Client: My target is the small ribosomal subunit protein bS20 from Gammaproteobacteria: MANTAQARKRVRQADTRRLRNMSQNSSMRTIIKKFNKMIESNMIKEAKEFFTDVVKKVDTMVTKKLIHLNRASRLKSRLSKKLAAHSSK

My starting nanobody is: QVQLQESGGGLVQAGGSLRLSCVASGRTSDIVLRVWFRQAPGKERKFVAAIDDEGAYIAESVKGRFTISRDNAKNTVHLQMNSLKPEDTAVYYCHSVDGVLKKGYWGKGTQVTVSS

Predicted complex (target, then binder):
């Protein structure tokens, strides 16, 4: 009785957590896509200002254990290099 | 080209709400991204929110309090600002990106002042 009720509670909690994690990943992809759209449209000053929020979001994803620190570091490095390459123009 | 006009700013008490609007006129068919920025006195301009065909993103510092929306028929983007705080005091600028000409347009800004 108690084990079955606890098992059902764990399933409900896992489902809620899964949906929340999917929303967080979608939000991270969304901000990165908009950042890239600014760069591709030659809005480099605006992209620099936006990049602070991109970094905050990626770091939050690490804190929430949704992505590994090494993945976050590679992602931030790749986006920073993209911004720097367009800034020299 | 494109002219942007912000409206809806003003003085509001902390905890209050304001709705900013930005109307675009002129050659608007190639606008691919609509953005709100804000600039507090003596500070650098900071991102607030952005919206395009794929959806909206809100800066983490205002998430849960601000929302962005658009009315494409009227070429208007809105920023709904709830639970306002004194640190939200700034000039709010509308920005729009033309993906074909690779050019950005700025409005003149609207002042938002939140008293404690």
């Amino acid at each position: 009785m108690a084990n079955t009720a606890q098992a059902r509670k764990r399933v409900r909690q896992a489902d809620t957590r899964r949906l929340r994690n999917m929303s967080q990943n979608s939000s991270m992809r969304t901000i990165i896509k908009k950042f890239n759209k600014m760069i591709e449209s030659n809005m480099i000053k605006e992209a620099k200002e936006f990049f602070t929020d991109v970094v905050k979001k990626v770091d939050t994803m690490v804190t929430k254990k949704l992505i590994h620190l090494n993945r976050a570091s590679r992602l931030k490095s790749r986006l920073s290099k993209k911004l720097a390459a367009h800034s020299s123009k | 080209q494109v002219q942007l006009q912000e409206s809806g700013g003003g003085l509001v008490q902390a905890g209050g709400s304001l709705r900013l609007s930005c109307v675009a006129s002129g050659r608007t068919s190639d606008i691919v991204l609509r953005v709100w920025f804000r600039q507090a006195p003596g500070k650098e301009r900071k991102f607030v929110a952005a919206i395009d065909d794929e959806g909206a993103y809100i800066a983490e510092s205002v998430k849960g309090r601000f929302t962005i929306s658009r009315d494409n028929a009227k070429n208007t983007v809105h920023l709904q600002m709830n639970s306002l705080k004194p640190e939200d005091t700034a000039v709010y600028y509308c920005h729009s990106v033309d993906g074909v000409l690779k050019k950005g347009y700025w409005g003149k800004g609207t002042q938002v002042t939140v008293s404690s």

Where does it sit?

Consultant: All structures and binding effects here are computed, not measured. The nanobody covers a mostly helical surface, where target Ile31, Met38, Met43 and Phe50 lie among basic Lys33, Lys34 and Lys37 and acidic Glu46, Glu49 and Asp53. Numbering is sequential along each chain, and mutations are always the binder's.

Client: Binder Val32 rests against target Lys37, and binder Ala59 grazes target Asp53. Tell me whether Val32Trp with Ala59Tyr affects binding.

Consultant: It seems to: predicted binding weakens sharply, with no reliable pose. Either aromatic ring may be too bulky.

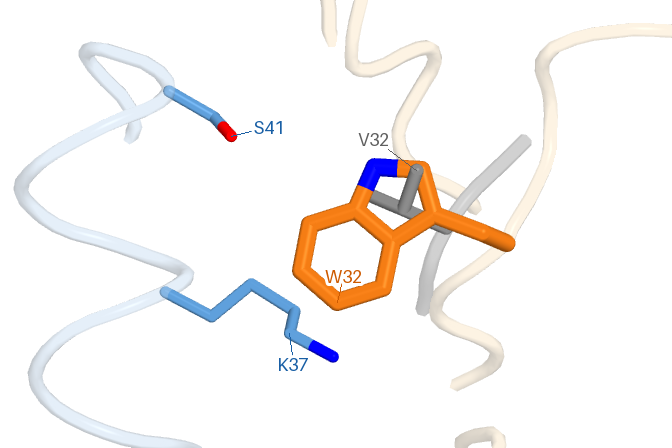
Val32Trp overlaid on the earlier pose, with the old side chain gray, the new one orange, and target Lys37 and Ser41 blue. Here and below, any dashes link polar atoms that lie close in one sampled model; some don't hold up in repeat predictions, and the text doesn't count them.

Client: Binder Asp30, near Val32 in CDR1, has no stable contact. Should I expect Asp30Gly with Val32Ile to boost binding?

Consultant: Yes, a boost is predicted, and this becomes the running best. Binder Ile32 still meets target Lys37, while position 30 stays free. These contacts don't explain the gain.

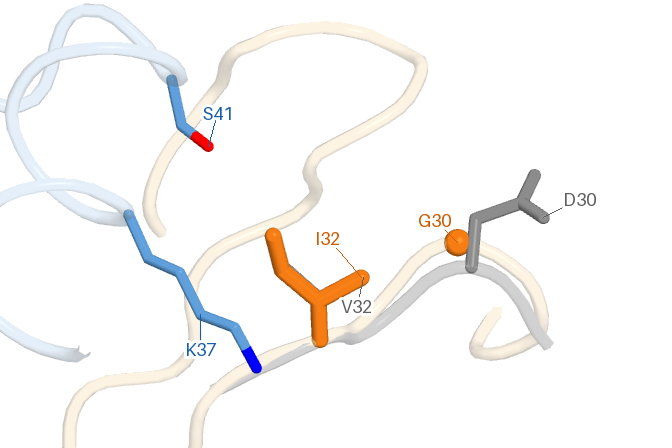
Val32Ile and Asp30Gly, with target Lys37 and Ser41.

Client: Binder Leu33 touches target Lys34 and Met38, while binder Asp52 forms salt bridges with target Lys34 and Lys37. Does Leu33Ile with Asp52Tyr make it stickier?

Consultant: No, it is predicted to be far less sticky, with no dependable placement. Losing the acid between two lysines is a plausible cause.

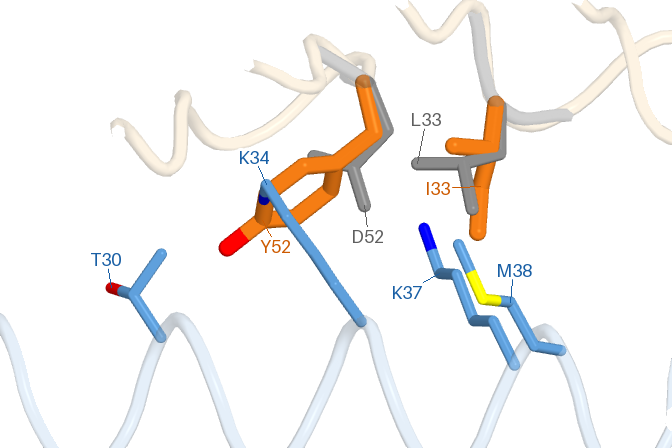
Asp52Tyr and Leu33Ile overlaid, with target Lys34, Lys37 and Met38.

Client: Binder Tyr57 lies against target Ser27, Ile31 and Lys34, and binder Gly104 skims target Met43. Does Tyr57Asp with Gly104Phe weaken binding?

Consultant: Yes, greatly, in the prediction, and no clear pose emerges. Aspartate may be too short to pack, or phenylalanine may crowd CDR3.

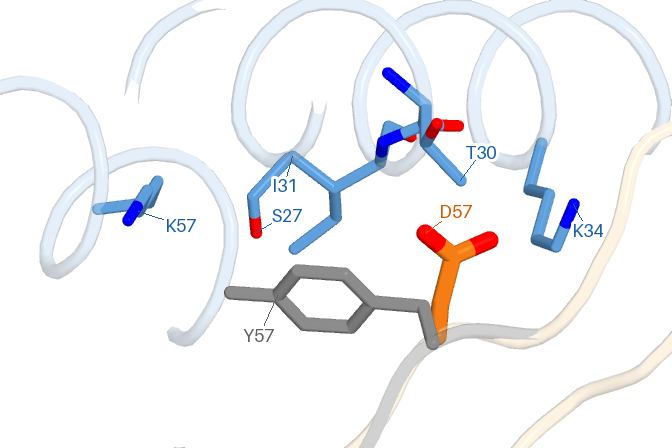
Tyr57Asp overlaid, with target Ser27, Ile31 and Lys34.

Client: Leu33Trp with Tyr57Met changes two contacts with target Lys34. Choose one label: beneficial, detrimental or neutral.

Consultant: Strongly detrimental, as modelled. The placement is uncertain, perhaps because tryptophan overfills leucine's space.

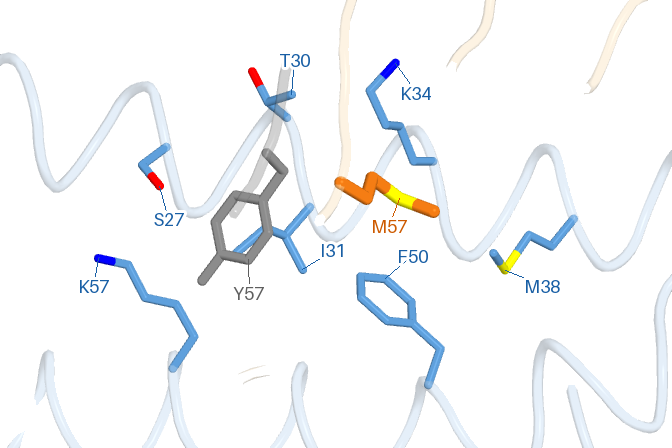
Tyr57Met, with target Ser27, Ile31 and Lys34.

Client: Binder Ala56 brushes target Thr30 and Lys34. Is Ala56Pro, with Gly104Met near target Met43, expected to keep, gain or lose binding?

Consultant: It is expected to lose heavily, with no settled pose. Proline could strain CDR2, or methionine might not fit where glycine does.

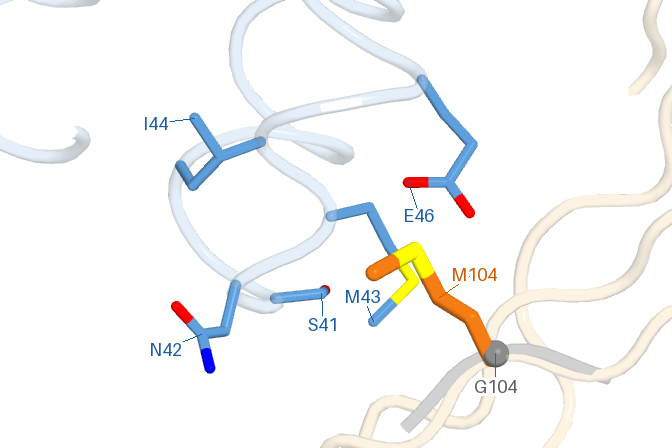
Gly104Met overlaid, with target Met43 and Glu46.

Client: Tell me whether Leu33Asn with Gly104Asn, beside target Met38 and Met43 respectively, affects binding.

Consultant: It seems to: computed binding drops steeply, leaving no trustworthy pose. Polar amides probably make poor partners for these greasy methionines.

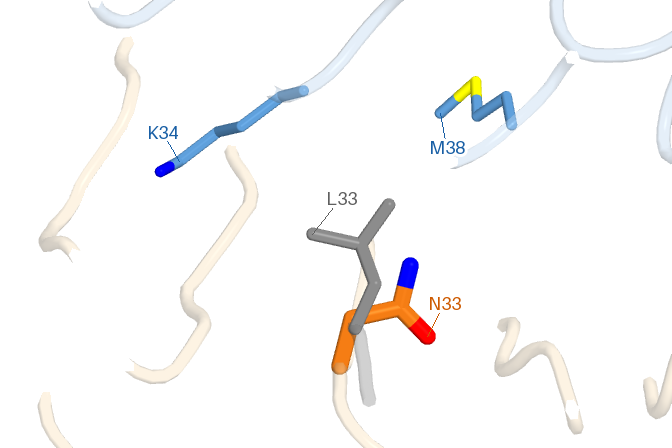
Leu33Asn overlaid, with target Lys34 and Met38.

Client: Should I expect a boost from Ile32Val, against target Lys37, with Ala56Pro, near target Thr30 and Lys34?

Consultant: No, expect little change, so the running best stands. Both positions keep their contacts. Proline looks tolerable, which points to Gly104Met as the likelier problem in their shared round.

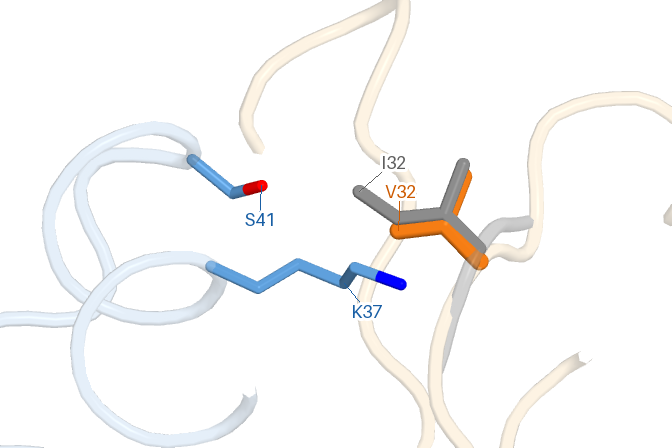
Ile32Val, with target Lys37 and Ser41.

Client: Leu33Phe with Asp52Asn alters the packing on target Met38 and the bridges to target Lys34 and Lys37. Is that stickier?

Consultant: No, much less sticky by prediction, without a convincing pose. Asparagine keeps aspartate's size but lacks its charge, which may matter, though phenylalanine could also clash.

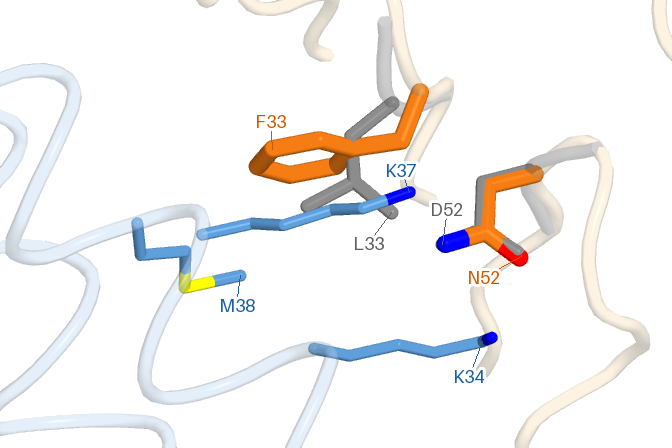
Leu33Phe and Asp52Asn overlaid, with target Lys34, Lys37 and Met38.

Client: Ala56Gly trims a marginal contact, and Tyr57Glu replaces the ring on target Ser27, Ile31 and Lys34. Does the pair weaken binding?

Consultant: No, it strengthens predicted binding, and both join the running best. Binder Gly56 grazes target Lys34, and binder Glu57 touches target Ile31 and Lys34. Binder Phe37 and Glu54 gain packing on target Glu49 and Lys33 respectively, while binder Glu60 loses its salt bridge to target Lys57. Glycine may let CDR2 settle differently, or an acid may suit the nearby lysines.

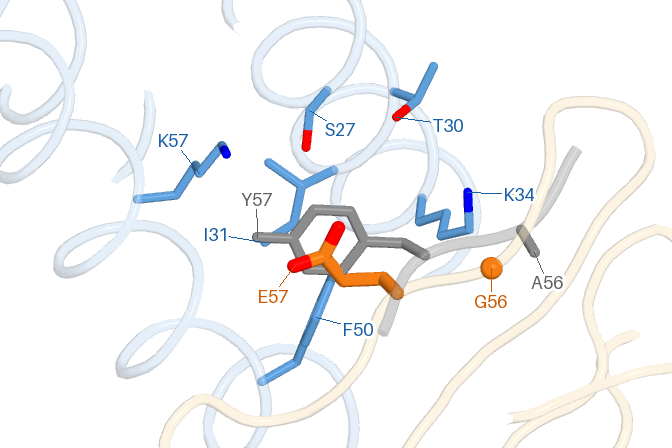
Tyr57Glu and Ala56Gly, with target Ile31, Lys34 and Lys57.

Client: Ile32Asp with Asp52Glu changes two partners of target Lys37. Beneficial, detrimental or neutral?

Consultant: Very detrimental, by prediction, and the pose is unresolved. Negative charge alone seems insufficient: glutamate may overreach, or isoleucine's packing may be missed.

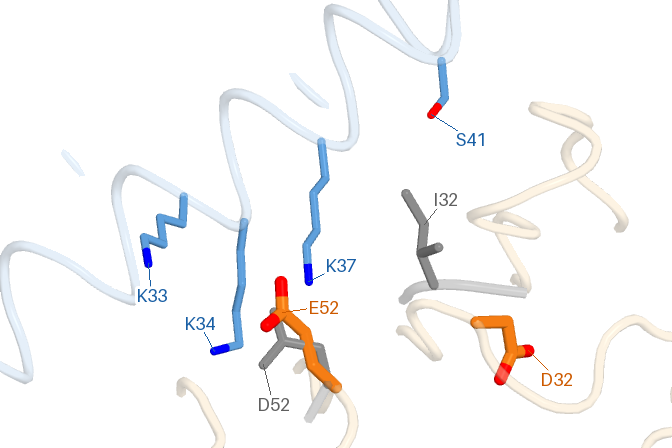
Asp52Glu and Ile32Asp overlaid, with target Lys34 and Lys37.

Client: Binder Gly55 hydrogen-bonds through its backbone to target Lys34. Would Gly55Ala, with Ile32Arg beside target Lys37, keep, gain or lose binding?

Consultant: A large loss is predicted, in a different pose. Binder Ala55 has no stable contact. Binder Arg32 now sits near the target's like-charged Arg12, bridging its Asp15, hydrogen-bonding to its Thr16 and touching its Leu19. Repulsion from target Lys37, or a turn that needs glycine, could explain the move.

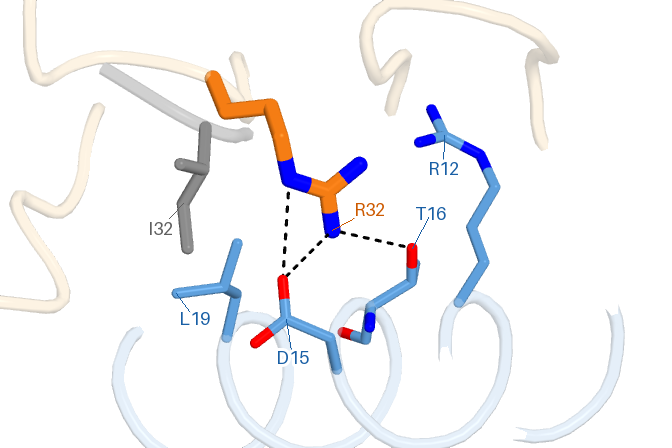
Ile32Arg with the old binder overlaid on the new pose, and target Arg12, Asp15, Thr16 and Leu19.

Client: Binder Ile51 and Ala59 only just reach target Lys34 and Asp53, respectively. Tell me whether Ile51Phe with Ala59Val affects binding.

Consultant: It seems to: modelled binding is far weaker, with no firm placement. Such light contacts don't explain it, though both replacements add bulk.

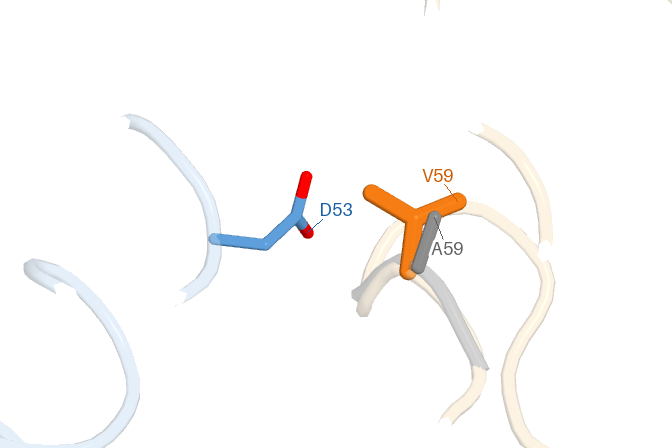
Ala59Val overlaid, with target Asp53.

Client: Should I expect Leu33Phe with Ile51His, both by target Lys34, to boost binding?

Consultant: No, expect a steep decline and no reliable pose. Phenylalanine may crowd the interface, or histidine may disturb the binder's own packing.

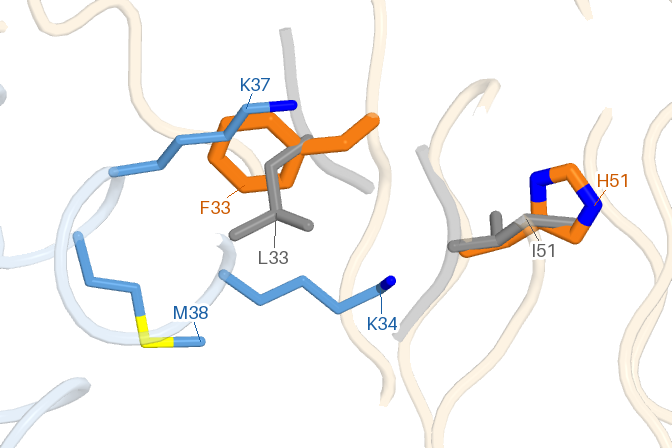
Leu33Phe and Ile51His overlaid, with target Lys34, Lys37 and Met38.

Client: Does Ile32Val with Ile51Asn, at target Lys37 and Lys34 respectively, make it stickier?

Consultant: No, far less sticky in the prediction, with no clear pose. Valine looks tolerable from earlier, so suspicion falls on losing binder Ile51, which may brace CDR2 from within.

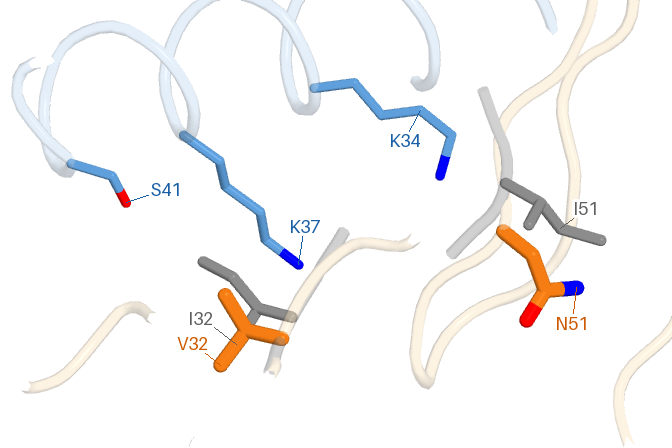
Ile32Val and Ile51Asn, with target Lys34 and Lys37.

Client: Binder Glu57 touches target Ile31 and Lys34, while binder Val100 has no lasting contact. Does Glu57Tyr with Val100Thr weaken binding?

Consultant: No, predicted binding looks about the same, and the running best stays. Tyrosine keeps both contacts, and threonine stays free. Binder Glu60 regains its bridge to target Lys57, while binder Glu54 loses packing on target Lys33. This hints that the earlier gain doesn't depend on glutamate.

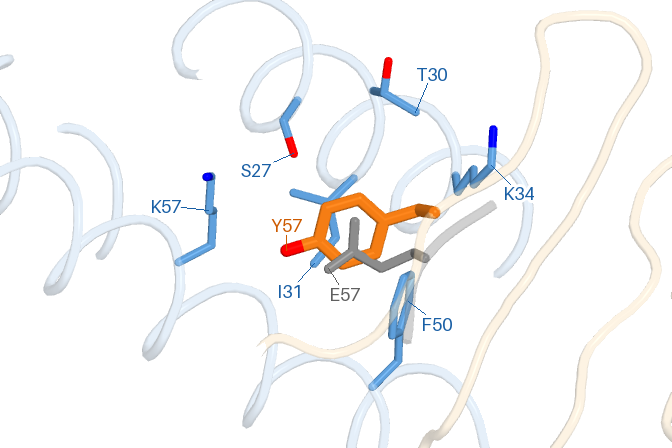
Glu57Tyr, with target Ile31, Lys34 and Lys57.

Client: Would Ile32Val, against target Lys37, with Asp52Ser, at the bridges to target Lys34 and Lys37, keep, gain or lose binding?

Consultant: It is expected to lose a great deal, with no dependable pose. Serine cannot form those salt bridges, the likeliest reason.

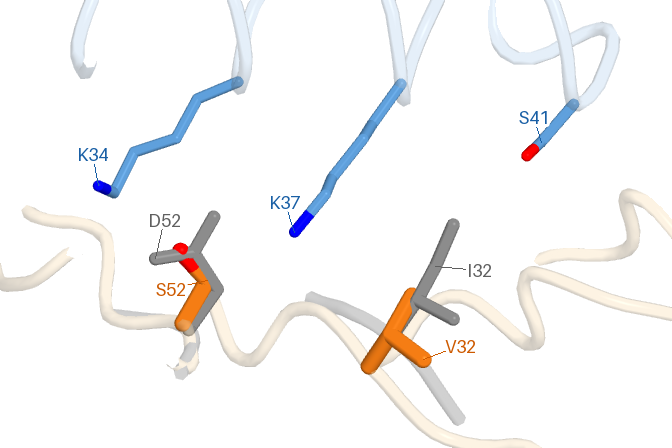
Ile32Val and Asp52Ser overlaid, with target Lys34 and Lys37.

Client: Which design is best overall?

Consultant: The one carrying Asp30Gly, Val32Ile, Ala56Gly and Tyr57Glu. It is predicted to bind far better than the start, with moderate confidence in its interface: QVQLQESGGGLVQAGGSLRLSCVASGRTSGIILRVWFRQAPGKERKFVAAIDDEGGEIAESVKGRFTISRDNAKNTVHLQMNSLKPEDTAVYYCHSVDGVLKKGYWGKGTQVTVSS

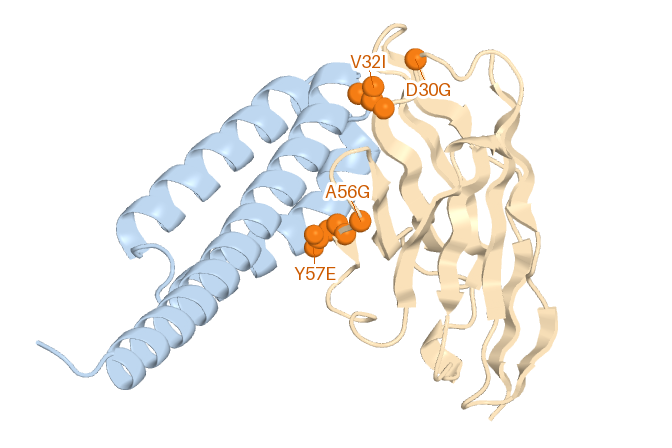
The final complex, with the target pale blue, the binder pale orange and the changed side chains as orange spheres.

Client: What does this target want from a binder?

Consultant: The predictions favor an acidic CDR2 facing the target's lysines. Binder Asp52 bridges target Lys34 and Lys37, binder Asp53 bridges target Lys37, and binder Glu54 bridges target Lys33. The backbone of binder Gly55 also holds target Lys34.

They also favor modest aliphatic side chains: binder Ile32 or Val32 on target Lys37, binder Leu33 and Val35 on target Met38, and binder Val97 on target Met43. In the binder's framework, Phe37 and Trp106 cover target Glu46, Phe47 meets target Phe50, and Arg45 pairs with target Glu49. Binder position 57 accepts glutamate or tyrosine beside Gly56.

They disfavor replacing binder Leu33, Ile51, Asp52, Gly55 or Gly104, putting charge or a large ring at position 32, and enlarging Ala59. Every round pairs two mutations, so each of these single-position cautions is an inference.